Substitutions in a minibinder against a Chloroflexota monooxygenase

The target is a monooxygenase from Chloroflexota, possibly just one domain of it.

Target sequence: MKLVNVATNPVVPTPDHTGASAQEIAGPLAGAKTCIVKLGVFEPGGKSIFHIHPRSEQILYVLEGELTFMDGQRNKFTAKPGQALFVPIGEEHAAFNLGSEKAVYVAVTAPPE

Starting binder: SEEQRREIRRLRRRIRIVQRIIREVEAEGRNGEMPAEQAREIVAMLREMLAELRQELREAEAQ

Backbone model:
């Protein structure tokens, strides 16, 4: 087993996002094979485009701030600290930080994509 | 009350941020950084949220 110090892992801009970055919690650096777990940050006004994960489920668990999610059916959800959004395989979604403070969250993607 | 004034300030900040994001998404749709149809859909949903926030602000100011 490995103890992961997330704070020392590289901060990587999130693809297809503006104002969003993440550090690995569990992934290639740790030798994870069946999931990727990231500590993500959306700066105020940070956003993604609409996208899908064609083979993976995704869970986003909010630690600080708020994240607003939109799906392909015009539904909107705002997750606060202690709340999580579950995204089924192939479900279109976009995410936004509409607040004035950074949003911090844990993202689980399984299997890895 | 102080709680009411704090809520009004929170709503006004949220409105300003949503307005800024709308402008950014519109620009990204025009300049090709985002597919134009996707940008229009995001803006439409953000304008719905903006209308909701403005209604909340009116209600908070009326208390």
């Amino acid at each position: 087993m490995k103890l992961v110090n997330v704070a020392t892992n590289p901060v990587v801009p999130t693809p297809d996002h503006t104002g969003a970055s993440a550090q690995e919690i569990a992934g290639p650096l740790a030798g994870a094979k069946t999931c990727i777990v990231k500590l993500g940050v959306f700066e105020p006004g940070g956003k993604s485009i609409f996208h899908i994960h064609p083979r993976s489920e995704q869970i986003l668990y909010v630690l600080e701030g708020e994240l607003t999610f939109m799906d392909g059916q015009r539904n909107k959800f705002t997750a606060k600290p202690g709340q999580a959004l579950f995204v089924p395989i192939g479900e279109e979604h976009a995410a936004f930080n509409l607040g004035s403070e950074k949003a911090v969250y844990v993202a689980v993607t399984a299997p890895p994509e | 009350s102080e709680e009411q004034r704090r809520e009004i300030r929170r709503l006004r900040r949220r409105i300003r941020i949503v307005q800024r994001i709308i402008r950014e998404v519109e620009a990204e749709g025009r300049n090709g950084e985002m597919p134009a149809e996707q940008a229009r859909e995001i803006v439409a949903m953000l304008r719905e949220m903006l209308a909701e926030l403005r209604q909340e602000l009116r209600e908070a100011e009326a208390q």

Every structure and effect described here is a computed prediction, with no lab measurement behind it.

The first mutant changes the binder's Q to N at position 38, in helix 2, where glutamine rests against target F50 and hydrogen bonds to its backbone. Predicted binding is much weaker than for the starting design, our reference. No reliable binding mode emerges; the shorter asparagine may not reach F50.

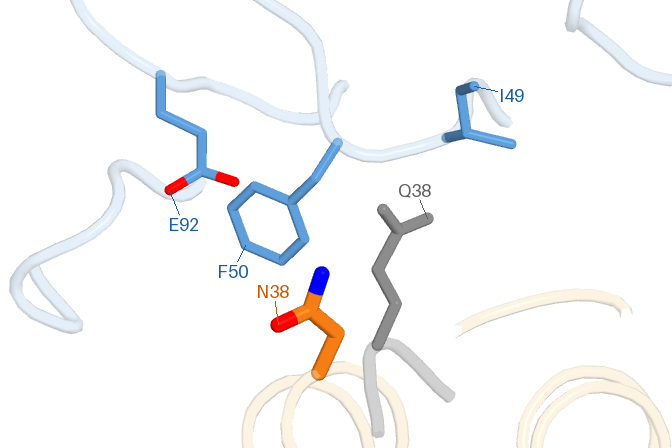
Q to N at position 38 near target I49, F50 and E92, with the old side chain gray, the new one orange and target residues blue. Dashes in these pictures mark polar contacts in a single prediction; the description keeps to bonds found in a majority of the models.

Next come E to N at position 41 and I to F at position 42. The glutamate forms a salt bridge with target R74, and the isoleucine lies against target F50 and F96. The pair is predicted to be strongly deleterious. The placement becomes uncertain, and either lost charge or added bulk could be responsible.

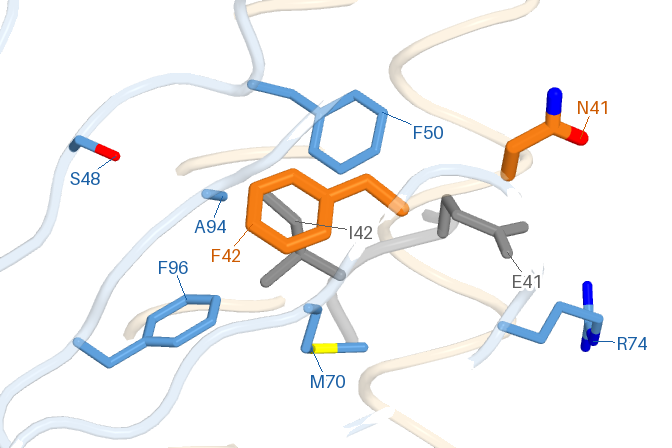
E to N at position 41 and I to F at position 42, near target F50, R74 and F96.

In helix 1, R to L at position 14 replaces an arginine paired with target E66. Predicted binding is sharply reduced. The binder has no dependable pose, plausibly because leucine cannot supply that salt bridge.

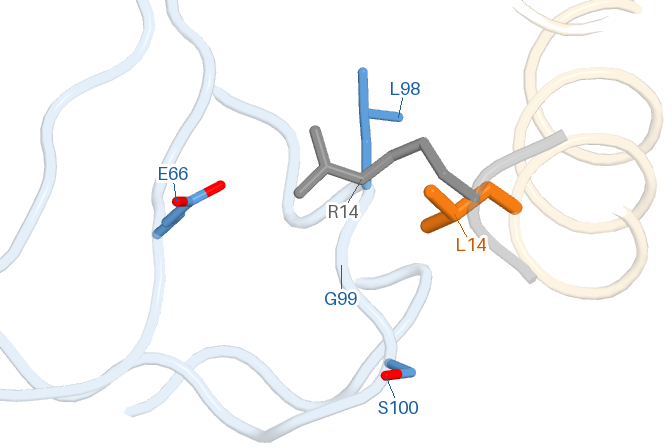
R to L at position 14, near target E66 and L98.

One mutant combines E to Y at position 24, I to M at position 42, M to F at position 45 and M to Q at position 49. On the target, the old residues respectively pair with K47, touch F50 and F96, touch M70 and R74, and touch T68, K76 and L98. Predicted binding is far weaker. With no trustworthy pose, the blame cannot be assigned.

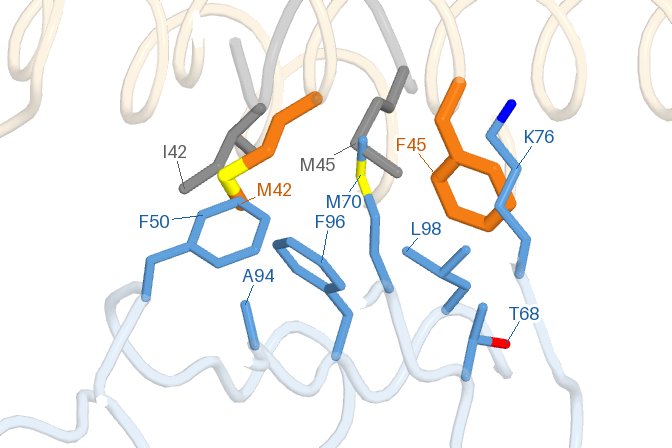
I to M at position 42 and M to F at position 45, near target F50, M70 and F96.

Another makes I to N at position 17, I to Q at position 21, E to W at position 24 and I to V at position 42. These residues meet the target's L98 to S100 loop, G45, K47, and F50 and F96, respectively. The set is predicted to be highly deleterious. The pose is unresolved, perhaps because hydrophobic packing and a salt bridge go together.

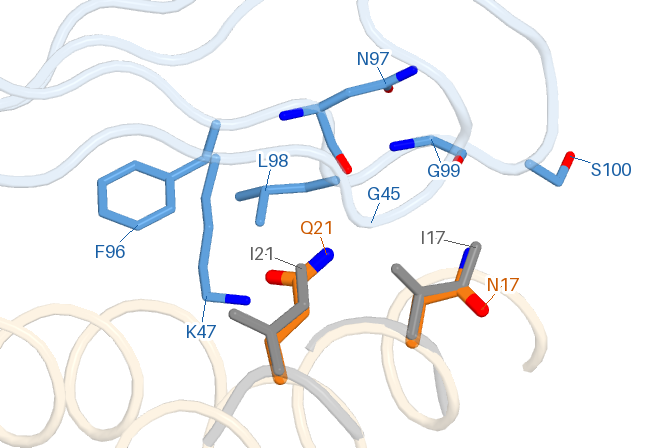
I to N at position 17 and I to Q at position 21, overlaid on the reference pose near target G45 and L98.

Q to M at position 38 comes with A to T at position 44, where alanine only grazes target R74. Predicted binding is reduced, and the placement is unreliable. Methionine's side chain cannot reproduce glutamine's hydrogen bond to target F50, though threonine may also matter.

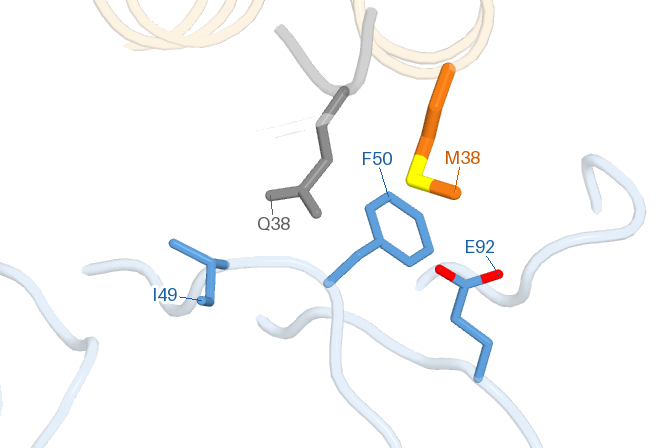
Q to M at position 38, near target I49, F50 and E92.

Q to M at position 38 is also paired with R to Y at position 20, whose arginine brushes target P44 and G45. Predicted binding is weaker, again without a settled pose. The shared methionine is the likelier culprit, but is never tested alone.

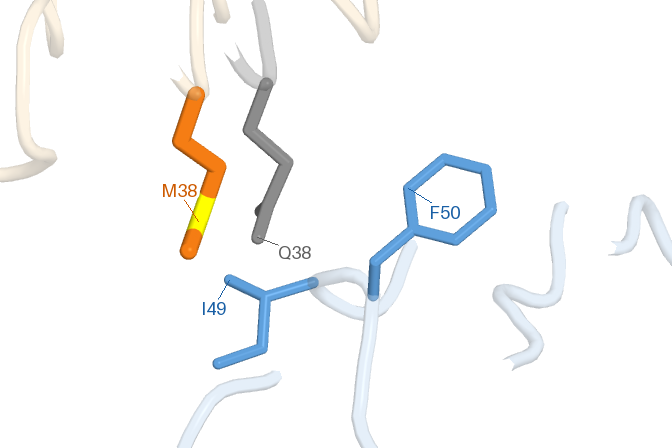
Q to M at position 38, beside target I49 and F50.

L to Q at position 46 replaces a leucine resting on target M70. This is predicted to be severely deleterious. No credible pose remains, suggesting that a polar amide suits this greasy spot poorly.

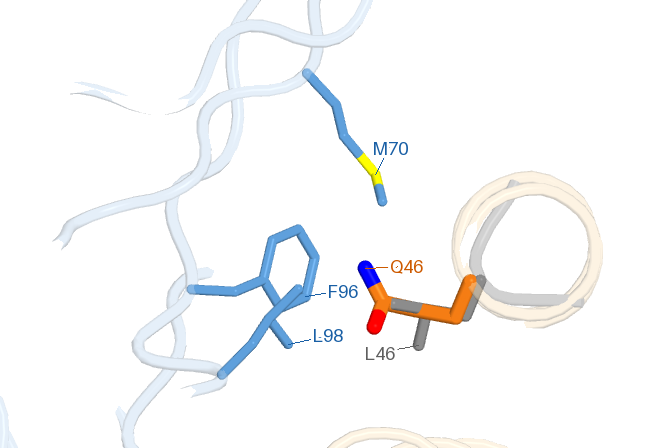
L to Q at position 46, overlaid on the reference pose near target M70, F96 and L98.

I to G at position 21 and I to K at position 42 replace isoleucines contacting target G45 and the F50 and F96 rings, respectively. Predicted binding is greatly reduced, with no clear docking arrangement. Glycine can destabilize a helix, and lysine would bring charge to a hydrophobic patch.

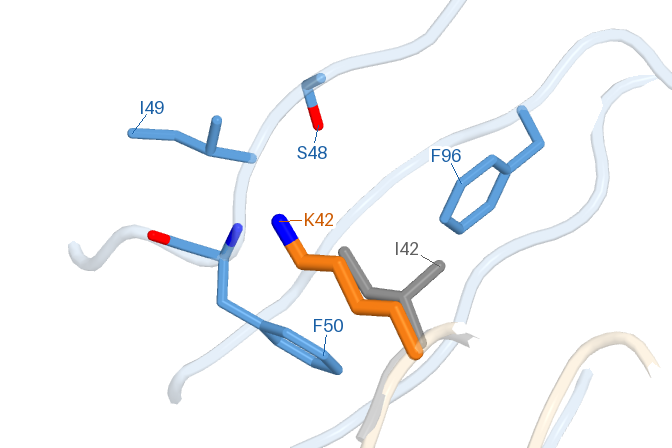
I to K at position 42, overlaid on the reference pose near target F50 and F96.

R to L at position 13, which skims target S100, accompanies L to A at position 46, the M70 contact. Predicted binding is essentially unchanged, so the starting design remains the reference. L13 packs against S100, while A46 makes no lasting contact. Position 46 may tolerate shrinking better than polarity, or L13 may compensate.

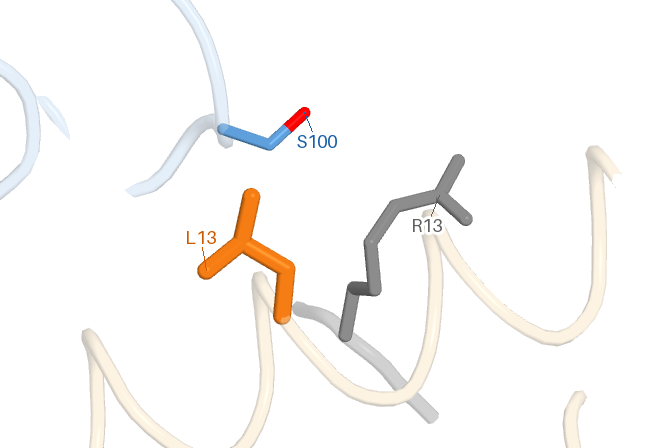
R to L at position 13, beside target S100.

I to M at position 42 and M to F at position 45 now appear by themselves, replacing contacts with target F50 and F96, and with M70 and R74. Predicted binding is stronger, and this becomes the reference. M42 keeps both aromatic partners, while F45 reaches target T68, M70, R74, K76 and F96, probably filling that surface better. The earlier loss with this pair therefore points to the accompanying substitutions at 24 or 49.

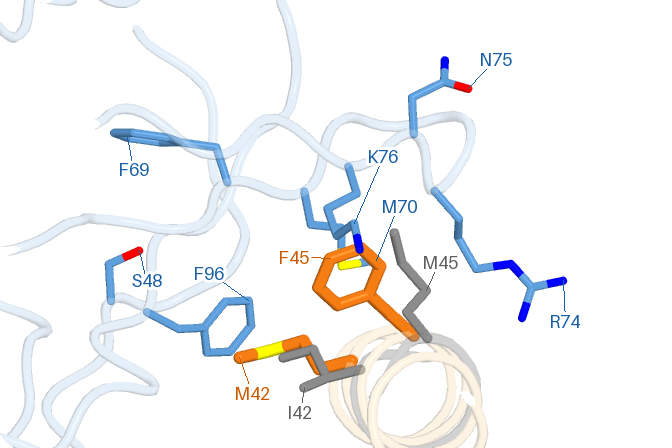
I to M at position 42 and M to F at position 45, near target M70, R74, K76 and F96.

V to T at position 18 alters a valine lying against target L98. The substitution is predicted to be beneficial and is carried forward. Threonine hardly touches L98, binder R13 gains a hydrogen bond to S100, and other L98 contacts disappear. These shifts do not clearly explain the gain.

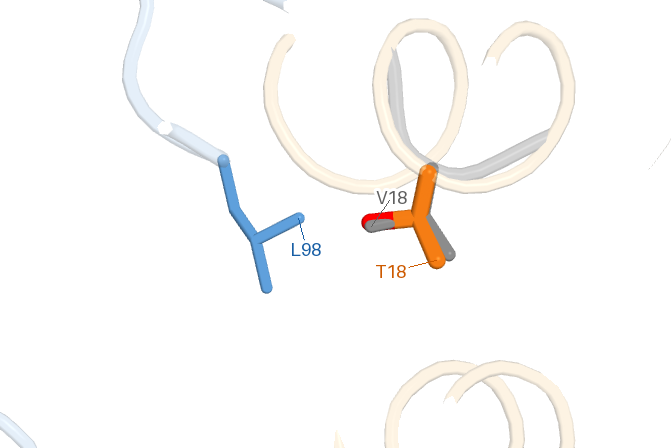
V to T at position 18, beside target L98.

The next mutant has R to E at position 10, I to V at position 21, Q to E at position 38 and E to D at position 41. R10 has no steady partner, I21 touches target G45 and F96, Q38 touches F50, and E41 pairs with R74. Predicted binding is improved, and all four enter the reference. E10 hydrogen bonds to target S100, and the others keep their partners. The new bond may help, but no substitution is isolated.

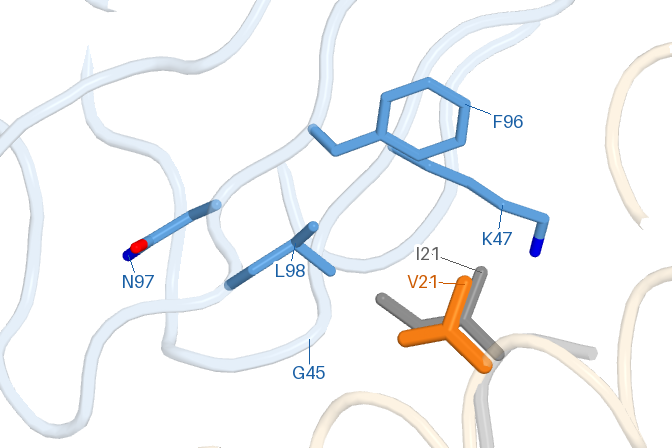
I to V at position 21, near target G45 and F96.

R to I at position 14 and V to E at position 21 replace contacts with target E66 and G99, and with G45 and F96. Predicted binding is much weaker, and the pose is undetermined. Losing the salt bridge and putting a carboxylate against F96 are both plausible causes.

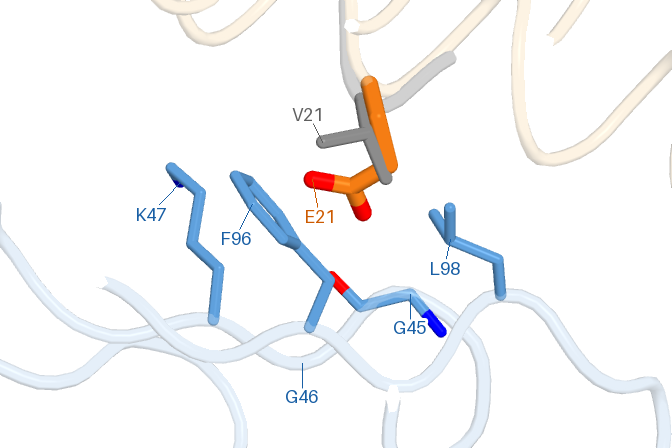
V to E at position 21, overlaid on the reference pose near target G45 and F96.

I to N at position 17 returns, with E to M at position 28, E to Q at position 38 and E to N at position 52. I17 lies on target P44, L98 and S100, E38 on F50, and E28 and E52 pair with K47 and K76. The combination is predicted to be strongly deleterious. No convincing pose is found, possibly reflecting lost salt bridges and loop packing.

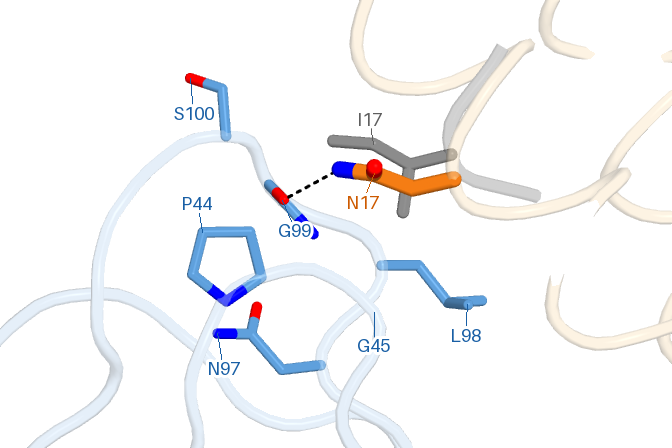
I to N at position 17, near target P44, L98 and S100.

E to H at position 10 joins R to I at position 14, replacing the partners of target S100 and E66. Predicted binding is markedly reduced. H10 finds no steady contact and I14 only brushes L98, consistent with these polar links anchoring helix 1.

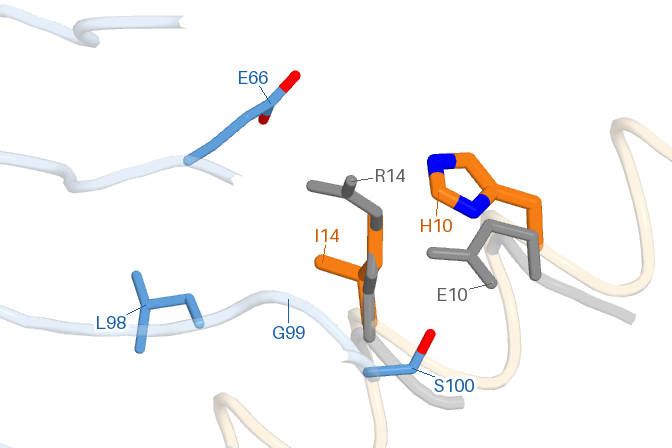
E to H at position 10 and R to I at position 14, near target E66, L98 and S100.

F to H at position 45 swaps the ring lying across target T68, M70, R74, K76 and F96. Predicted binding is far weaker. Histidine retains M70, R74 and K76 but loses T68 and F96, so a smaller, more polar ring seems to fit poorly.

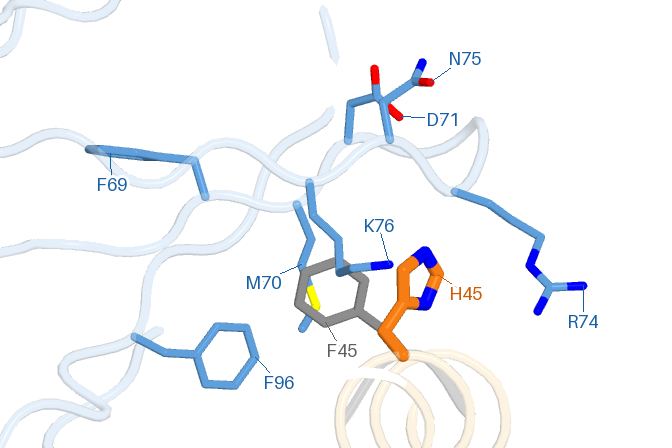
F to H at position 45, near target M70, R74, K76 and F96.

Another mutant carries R to K at position 14, T to L at position 18, D to V at position 41 and F to W at position 45. The old residues respectively pair with target E66, graze L98, pair with R74 and cover the patch around M70. Predicted binding is reduced. W45 adds contact with F69 and a hydrogen bond to the R74 backbone, and L18 packs on L98. However, K14 scarcely reaches E66 and V41 only leans on R74, so the lost salt bridges may outweigh the extra packing.

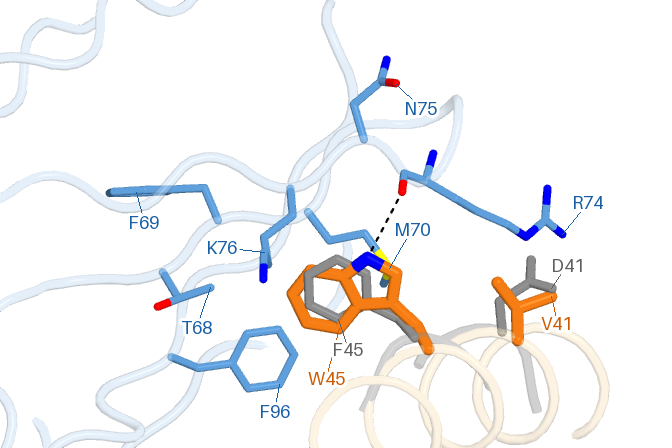
D to V at position 41 and F to W at position 45, near target F69, M70, R74 and F96.

The best design overall carries E10, T18, V21, E38, D41, M42 and F45, and has far stronger predicted binding than the start, with a confidently modelled interface.

Final binder: SEEQRREIRELRRRIRITQRVIREVEAEGRNGEMPAEEARDMVAFLREMLAELRQELREAEAQ

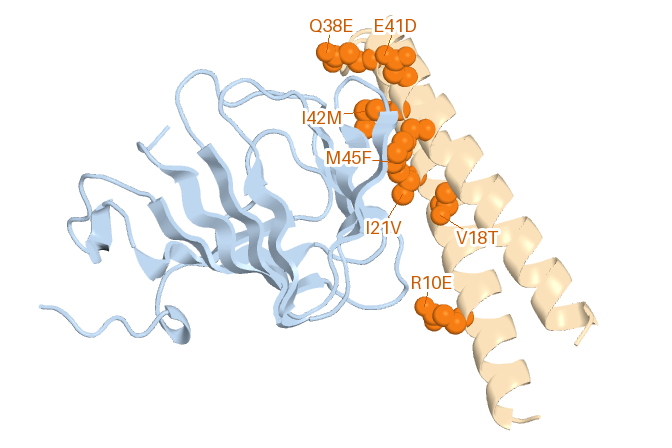
The final complex, with the target pale blue, the binder pale orange and side chains that differ from the start as orange spheres.

The predictions favor a hydrophobic center ringed by charges. Binder position 45 does best with phenylalanine over target M70 and F96, supported by nonpolar residues at 17, 21, 42, 46 and 49, while threonine is preferred to valine at 18. Around them, the favored design has arginine at 14 for target E66, acids at 24 and 28 for K47, at 41 for R74 and at 52 for K76, and glutamates at 10 and 38 for S100 and F50. Many of these preferences rest on combined substitutions. The clearest things to avoid are replacing R14, shortening position 38 to asparagine, and putting histidine at 45 or glutamine at 46.